# Side-chain swaps in a minibinder against a Streptococcus lipoprotein

How does a small protein grip a site where exposed aromatic rings sit among glycines, polar side chains and loop backbone? Covering the rings takes nonpolar surface, but any polar group buried along the way needs a hydrogen-bond partner. That was the problem facing a 76-residue minibinder against a putative lipoprotein from Streptococcus.

Target sequence (possibly a single domain): MKKETTVPKLDIEAIKNNDLSSLEGTWRSQSGNEYIIKNSGEVDATWFTNDQKYESVVGLKVSKGQDSRNPETASISAWVKDSVAGGFVVVAVPSGVVMQPGDDGKITDKSNHAEERLFSGQQYEAMLMKPEDVYYRVKPDASKLDEEEKNLAQLQAEREAIKSSLESKEKKN

Starting binder: GNPRYYVAKVEDDGTVRVYKAKSKDDYDVDKLELVEELHSSMFNGVTRDTNKKNLELRDDVTVYPVDDNRLMIEIQ

Computed backbone of the complex, before any changes:
Amino acid sequence: MKKETTVPKLDIEAIKNNDLSSLEGTWRSQSGNEYIIKNSGEVDATWFTNDQKYESVVGLKVSKGQDSRNPETASISAWVKDSVAGGFVVVAVPSGVVMQPGDDGKITDKSNHAEERLFSGQQYEAMLMKPEDVYYRVKPDASKLDEEEKNLAQLQAEREAIKSSLESKEKKN
Amino acid sequence: GNPRYYVAKVEDDGTVRVYKAKSKDDYDVDKLELVEELHSSMFNGVTRDTNKKNLELRDDVTVYPVDDNRLMIEIQ
Repeated sequence: MKKETTVPKLDIEAIKNNDLSSLEGTWRSQSGNEYIIKNSGEVDATWFTNDQKYESVVGLKVSKGQDSRNPETASISAWVKDSVAGGFVVVAVPSGVVMQPGDDGKITDKSNHAEERLFSGQQYEAMLMKPEDVYYRVKPDASKLDEEEKNLAQLQAEREAIKSSLESKEKKN
Repeated sequence: GNPRYYVAKVEDDGTVRVYKAKSKDDYDVDKLELVEELHSSMFNGVTRDTNKKNLELRDDVTVYPVDDNRLMIEIQ
């Protein structure tokens, strides 16, 4: 049995104490939004809306209160660098934790509960209502360490398949 | 020192526009310079209450209500 690639897991208690190292890495939503998080809490953020791309640098810092409804999560203050009003919240949620329903119970966590993930926004209910905007960790493309060489060959093959697919679309056009 | 003032106006679609103001009473945005625009794609759910709450997480910011869709922002 081959050894699997180890990915750092979210450490909620450490995050609550401003040790953001378990957040480090690339996080991506189904809608194409992306956070590239450094262990300093600096984020290269990319958002998409209405066919427009928005890029910014965001700073993460735990500054005030945690969400008592969701004690197994970490609420992290986020600011667009140099913005006077560009604040929001990132909520780190471990695998297996389900966010509590919204105010009247009608709005539930529809994200993939089996995965660790980040909610991002300014309103709790709005974050729950848009599961396509929930960020999931982009994992290394290796299931086992002993297969790293095979993974490199597989990544090269996958890139060639993507190139061939694009070339086929160009020929049809 | 002298604090800096800004007016944040929350539009009906949730867009937040930020204007440079010279004083606490300088909130007629038609006469002020637009200095920042925050797009709803950056956030899920933007309202006056949410924007005020996020601003108050900063140690150097005091927020005063102007009306239903405008906030005065004082930065030390």

Structures and outcomes here were all computed, so a prediction, not an assay, decided each comparison. Every swap was made in the binder, on the best design so far, called the working design.

## 1. S41I and M42I

Binder loop residue Ser41 grazed target Trp47, Phe48 and Thr49, while its neighbour Met42 rested on Trp47. With isoleucine at both positions, the design scored level with the start and was not kept. The binder shifted, placing both isoleucines on Trp47 but pulling its Phe43 off target Phe88 and Gln122. Gains and losses may have cancelled.

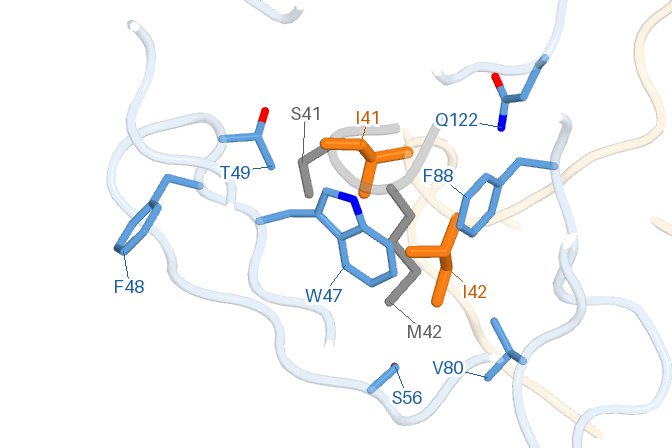
M42I and S41I near target Trp47, Phe48 and Thr49, with old side chains gray, new ones orange and target residues blue. The close-ups each come from a single predicted structure, whose polar contacts are dashed; the text counts only contacts that most of the models share.

## 2. V46I

Val46, in the same loop, only brushed target Gln122. This swap scored above the start and became the working design. Ile46 packed against Gln122, so its extra carbon probably filled a small gap, outweighing two hydrogen bonds lost elsewhere.

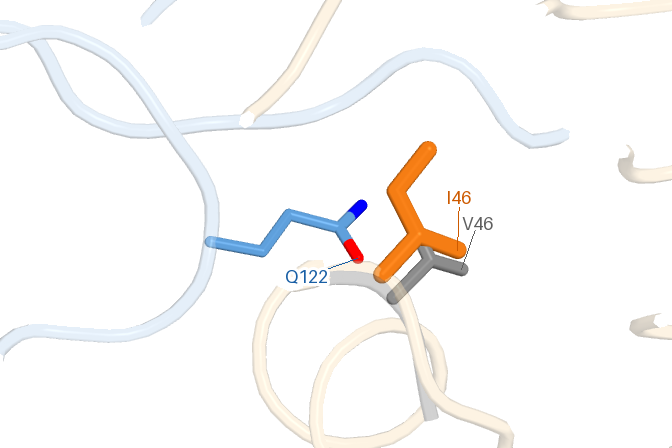
V46I beside target Gln122.

## 3. E36R and R58E

Glu36, on the binder's third strand, hydrogen-bonded to target Ser83 and the Val84 backbone. Loop residue Arg58 lay against target Trp79. Reversing both charges scored far below the working design. No reliable pose emerged. Arginine cannot accept hydrogen bonds as glutamate does, which could explain it, although either swap might be responsible.

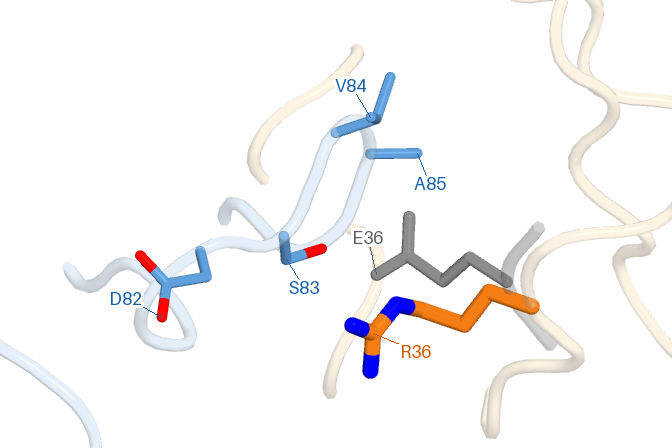
E36R, laid onto the earlier pose, beside target Asp82, Ser83, Val84 and Ala85.

## 4. N44F and I46T

Loop residue Asn44 paired its backbone with target Gln122 and Gln123 and touched helical Ala126 and Met127; Ile46 leaned on Gln122. The design scored below the working design. In a shifted pose, Phe44 sat on target Trp79, Ala85 and Gly87, and Thr46 made little contact. The new packing apparently did not repay the lost contacts.

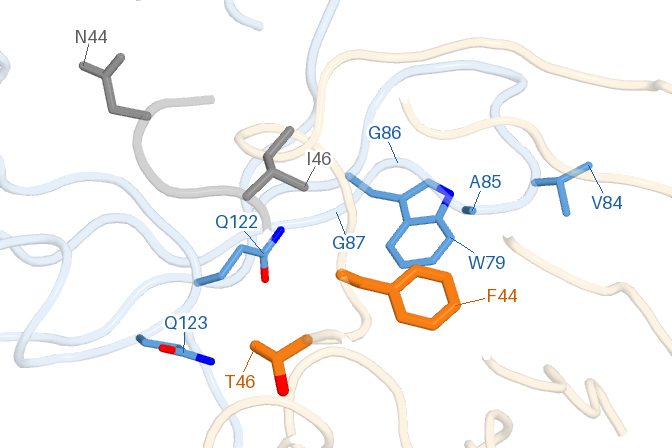
N44F and I46T near target Trp79, Gly87 and Gln122, with the old binder laid onto the new pose.

## 5. S41I and T47E

In the working design, binder Ser41 hydrogen-bonded to target Thr49 and the Phe48 backbone, while loop residue Thr47 skimmed Gln122. This pair scored far below it. Ile41 reached target Trp47 and Glu47 reached Gln123, but the binder moved and its Asn44 lost both backbone bonds. Removing the serine hydroxyl may have contributed, as may the added charge.

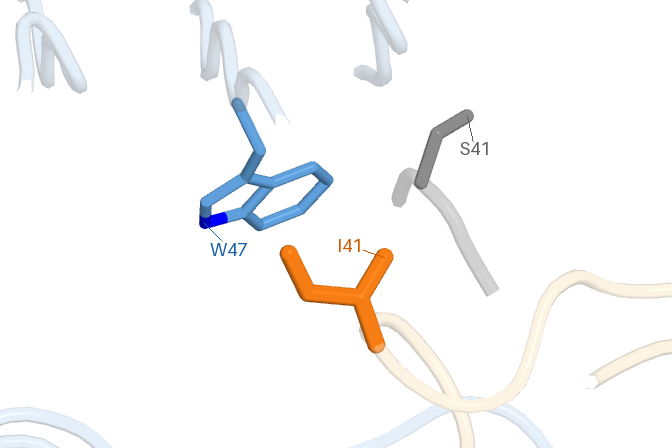
S41I beside target Trp47, with the old binder laid onto the new pose.

## 6. G45D

Binder loop residue Gly45 made glancing contact with target Gln122, Gln123 and Ala126. On its own, aspartate here scored far below the working design. It found no firm partner, and neighbouring Asn44 lost its backbone pairing. The loop probably needed glycine's small size or unusual backbone freedom.

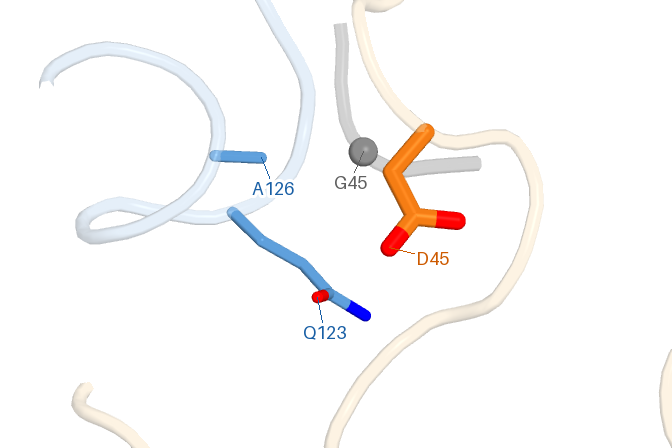
G45D near target Gln123 and Ala126.

## 7. H39F and L55F

His39, on the third strand, packed against target Tyr54, and loop residue Leu55 against Trp79. The double phenylalanine design scored far below the working design. Phe39 kept Tyr54 and added Thr49, Phe55 moved to Val84 and Ala85, and binder Asn44 lost its bond to Gln123. These changes do not clearly explain so large a drop.

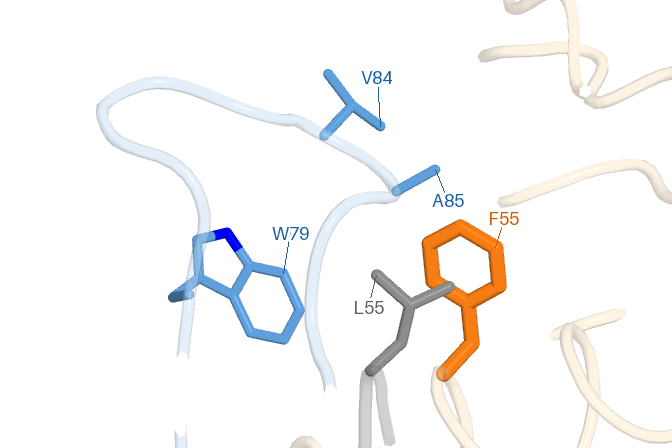
L55F near target Trp79, Val84 and Ala85.

## 8. S41M and N44Y

These swaps replaced Ser41, bonded to target Phe48 and Thr49, and Asn44, paired with Gln122 and Gln123. The result scored below the working design. Met41 covered target Trp47 and Thr49, while Tyr44 went to Gly87 as the binder shifted. As in design 4, a ring at 44 seemed to draw the loop away from its partners, though neither ring was tested alone.

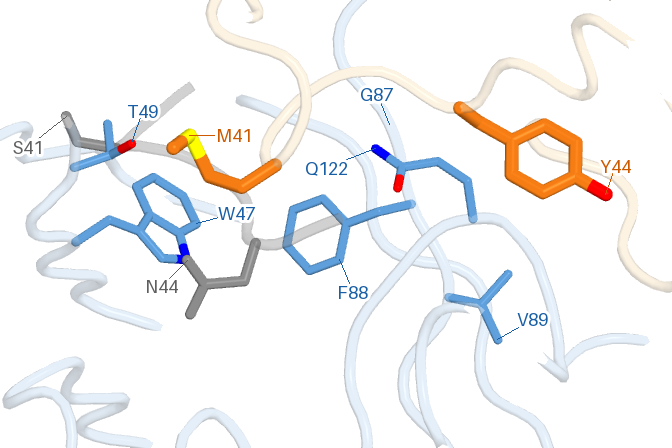
N44Y and S41M near target Trp47, Thr49 and Gly87, with the old binder laid onto the new pose.

## 9. S41A

This swap removed only the hydroxyl of Ser41, which was bonded to target Thr49 and the Phe48 backbone. It scored below the working design. Ala41 settled on target Trp47, the pose moved, and binder Asn44 again lost its backbone pairing. In this arrangement, the serine's bonds likely held the loop in register.

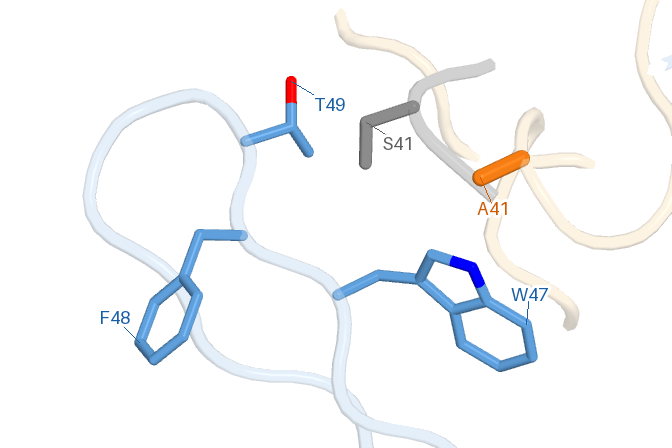
S41A beside target Trp47, Phe48 and Thr49.

## 10. E56V, L57M and R58P

In this binder loop, Glu56 had no lasting contact, Leu57 grazed target Ser77, and Arg58 lay on Trp79. The triple swap scored above the working design and replaced it.

The binder settled into a new pose. Val56 nestled among target Val89, Gln122, Gln123, Tyr124 and Met127, pairing its backbone with Gln122. Met57 packed on Gln122, and Pro58 on Trp79, Gly87 and Phe88. Trading two charged side chains for compact nonpolar ones plausibly suited this largely uncharged patch, but no single swap can take the credit.

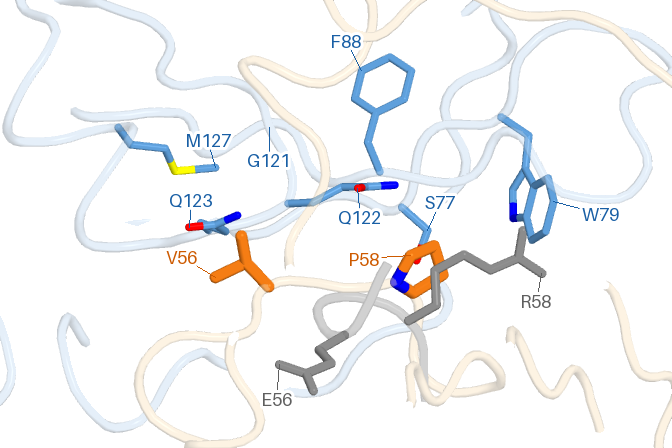
R58P and E56V near target Trp79, Phe88, Gln122 and Met127, with the old binder laid onto the new pose.

## 11. S41N, V56T and P58Y

Binder Ser41 now only skimmed the target around Thr49. Val56 sat between Val89 and Met127, and Pro58 on Trp79, Gly87 and Phe88. Changing all three scored far below the working design. Asn41 bonded to the target's Phe48 backbone, but Thr56 hardly touched anything, and Tyr58 kept Trp79 while leaving Gly87 and Phe88. A hydroxyl at 56 or a bulky ring at 58 may have spoiled the close fit.

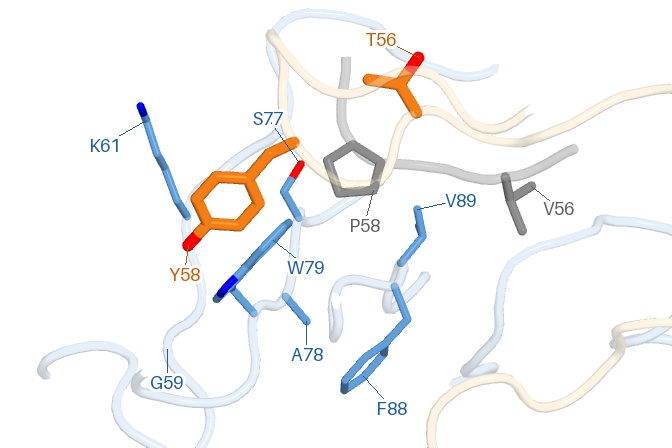
P58Y and V56T near target Ser77, Trp79, Phe88 and Val89.

## 12. S41A and P65L

Ser41 lightly touched target Trp47, Phe48, Thr49 and Tyr54; Pro65, on the binder's fourth strand, had no steady contact. The pair scored above the working design and was carried forward. Ala41 packed on Thr49, while Leu65 stayed off the interface. Unlike in design 9, the serine had no bonds to the target left to lose, which may explain the reversal. Leucine might also have helped, since it suits a strand better than proline.

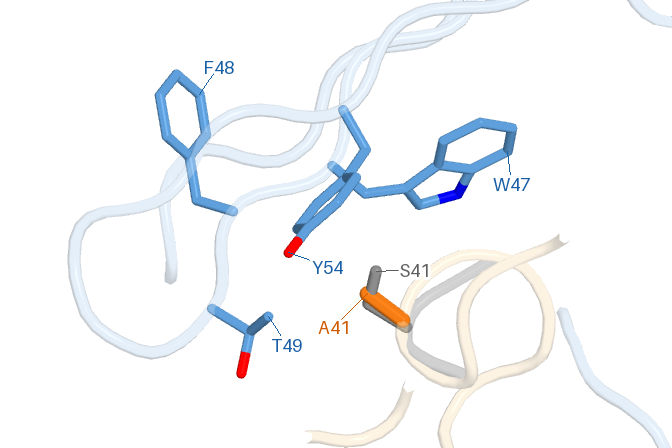
S41A beside target Trp47, Phe48, Thr49 and Tyr54.

## 13. K20E, V35A and D60G

Lys20, on the second strand, had no regular contact. Val35, on the third, brushed target Val84, and loop residue Asp60 brushed Trp79. Together the swaps scored far below the working design. No dependable pose was predicted, and such marginal starting contacts offer no explanation.

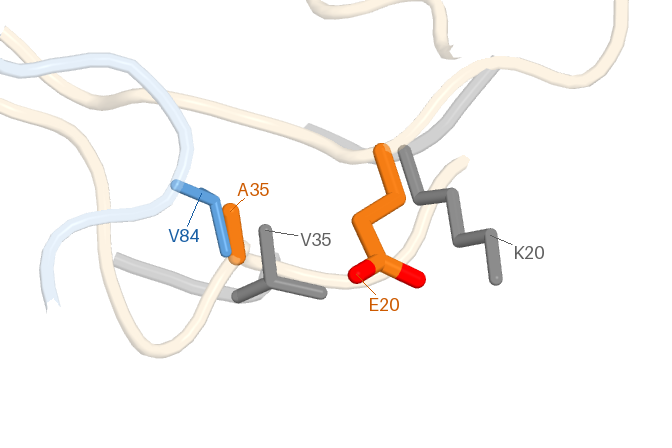
V35A and K20E, laid onto the earlier pose, with target Val84.

## 14. Y6F, E36R and R48K

Tyr6, on the first strand, packed on target Val84. Glu36 bonded to Ser83 and the Val84 and Ala85 backbone, and loop residue Arg48 grazed Gln123. This design scored far below the working design. Phe6 kept its contact and Lys48 had none, while Arg36 made none of glutamate's hydrogen bonds. That echoed design 3 and made E36R the likeliest cause.

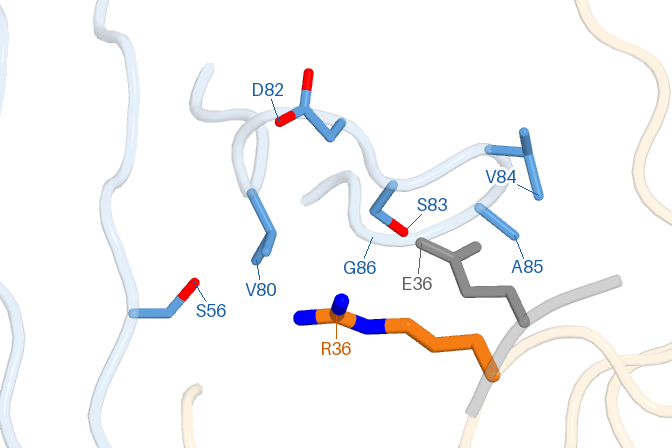
E36R near target Ser83, Val84 and Ala85.

## 15. V35A and R48K

Binder Val35 and Arg48 lay at the fringe, just reaching target Val84 and Gln123 respectively. The design scored about even with the working design, which stayed. Ala35 still skimmed Val84 and Lys48 lost touch, suggesting neither position carried much load.

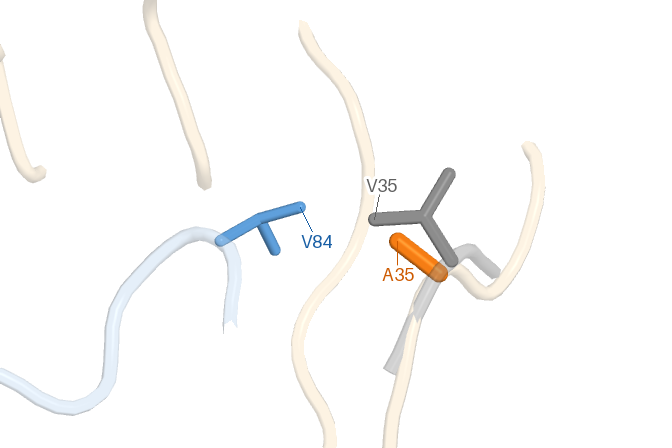
V35A, from the pair with R48K, beside target Val84.

## 16. V35A

Here Val35, with its faint contact to target Val84, was swapped alone. The design tied with the working design and was not adopted. Alanine kept the same light touch, so design 13's drop probably involved K20E, D60G or the combination.

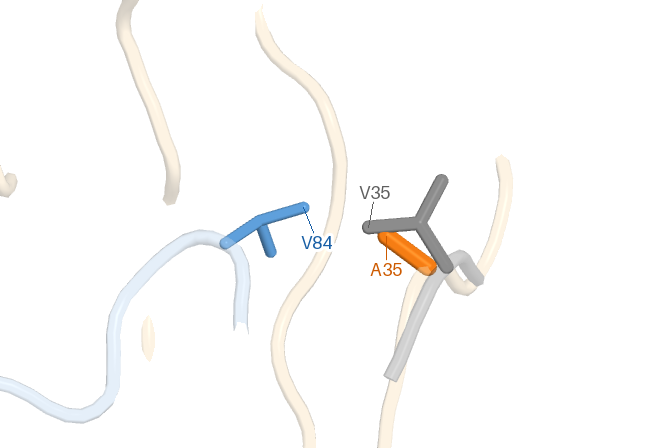
V35A alone beside target Val84.

## 17. N54K and I73F

Loop residue Asn54 hydrogen-bonded to the backbone of helical target residues Tyr124 and Glu125. Ile73, on the fifth strand, grazed Ala85. The pair scored far below the working design. Lys54 only brushed Asp103 and Gln123, and Phe73 gained nothing. Lysine probably could not replace a short amide capping the start of the target helix, though I73F may have contributed.

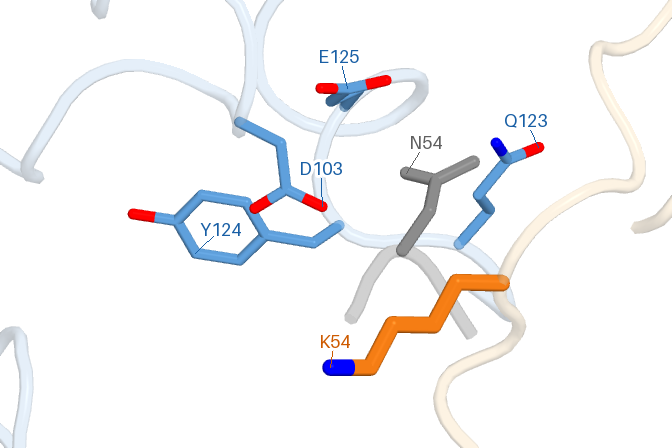
N54K near target Asp103, Gln123, Tyr124 and Glu125.

## 18. A41Y and K53H

Ala41 rested on target Thr49, and the backbone of loop residue Lys53 bonded to target Arg69. These swaps scored far below the working design. Tyr41 still touched Thr49, but His53 lost the Arg69 bond, and binder Asn44 and Asn54 each lost a hydrogen bond. Either swap could have disturbed the loop.

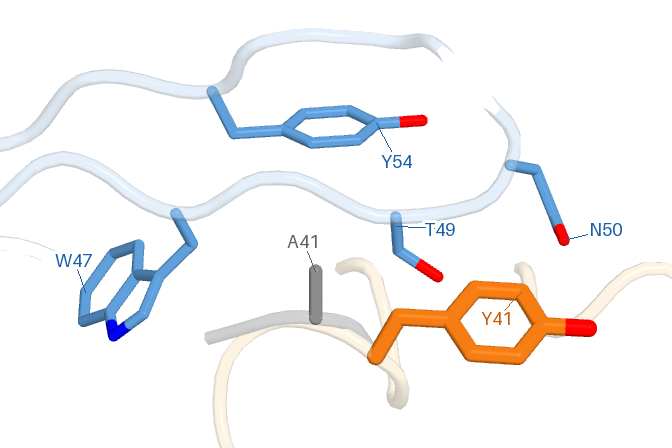
A41Y near target Trp47, Thr49, Asn50 and Tyr54.

## What this target wants from a binder

Design 12 was the best overall, carrying S41A, V46I, E56V, L57M, R58P and P65L. It scored far above the start, with a confidently predicted interface.

Final binder: GNPRYYVAKVEDDGTVRVYKAKSKDDYDVDKLELVEELHSAMFNGITRDTNKKNLVMPDDVTVYLVDDNRLMIEIQ

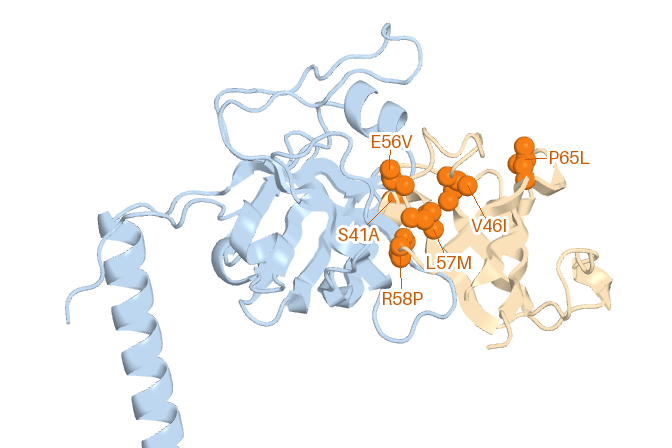
The final complex, with the target pale blue, the binder pale orange and side chains that differ from the start as orange spheres.

The predictions favor nonpolar packing framed by precise hydrogen bonds. Binder Val56, Met57 and Pro58 covered the patch formed by target Trp79, Phe88, Val89, Gln122 and Met127, with Phe43 alongside. Binder Met42 and His39 engaged target Trp47 and Tyr54, while Tyr6 covered Val84. At 46, isoleucine was preferred to valine.

On the polar side, they favor glutamate at binder position 36 for the target's Ser83 to Ala85 loop, and asparagines at 44 and 54 to bond with target backbone. Glycine suited 45, and 41 did best small: serine while it could hydrogen-bond, and alanine, together with P65L, after the pose changed.

The modelled results argue against aspartate at 45. They also warn against arginine at 36, lysine at 54, threonine at 56, and added aromatic bulk at 39, 41, 44, 55 or 58, although those were only tested alongside other swaps.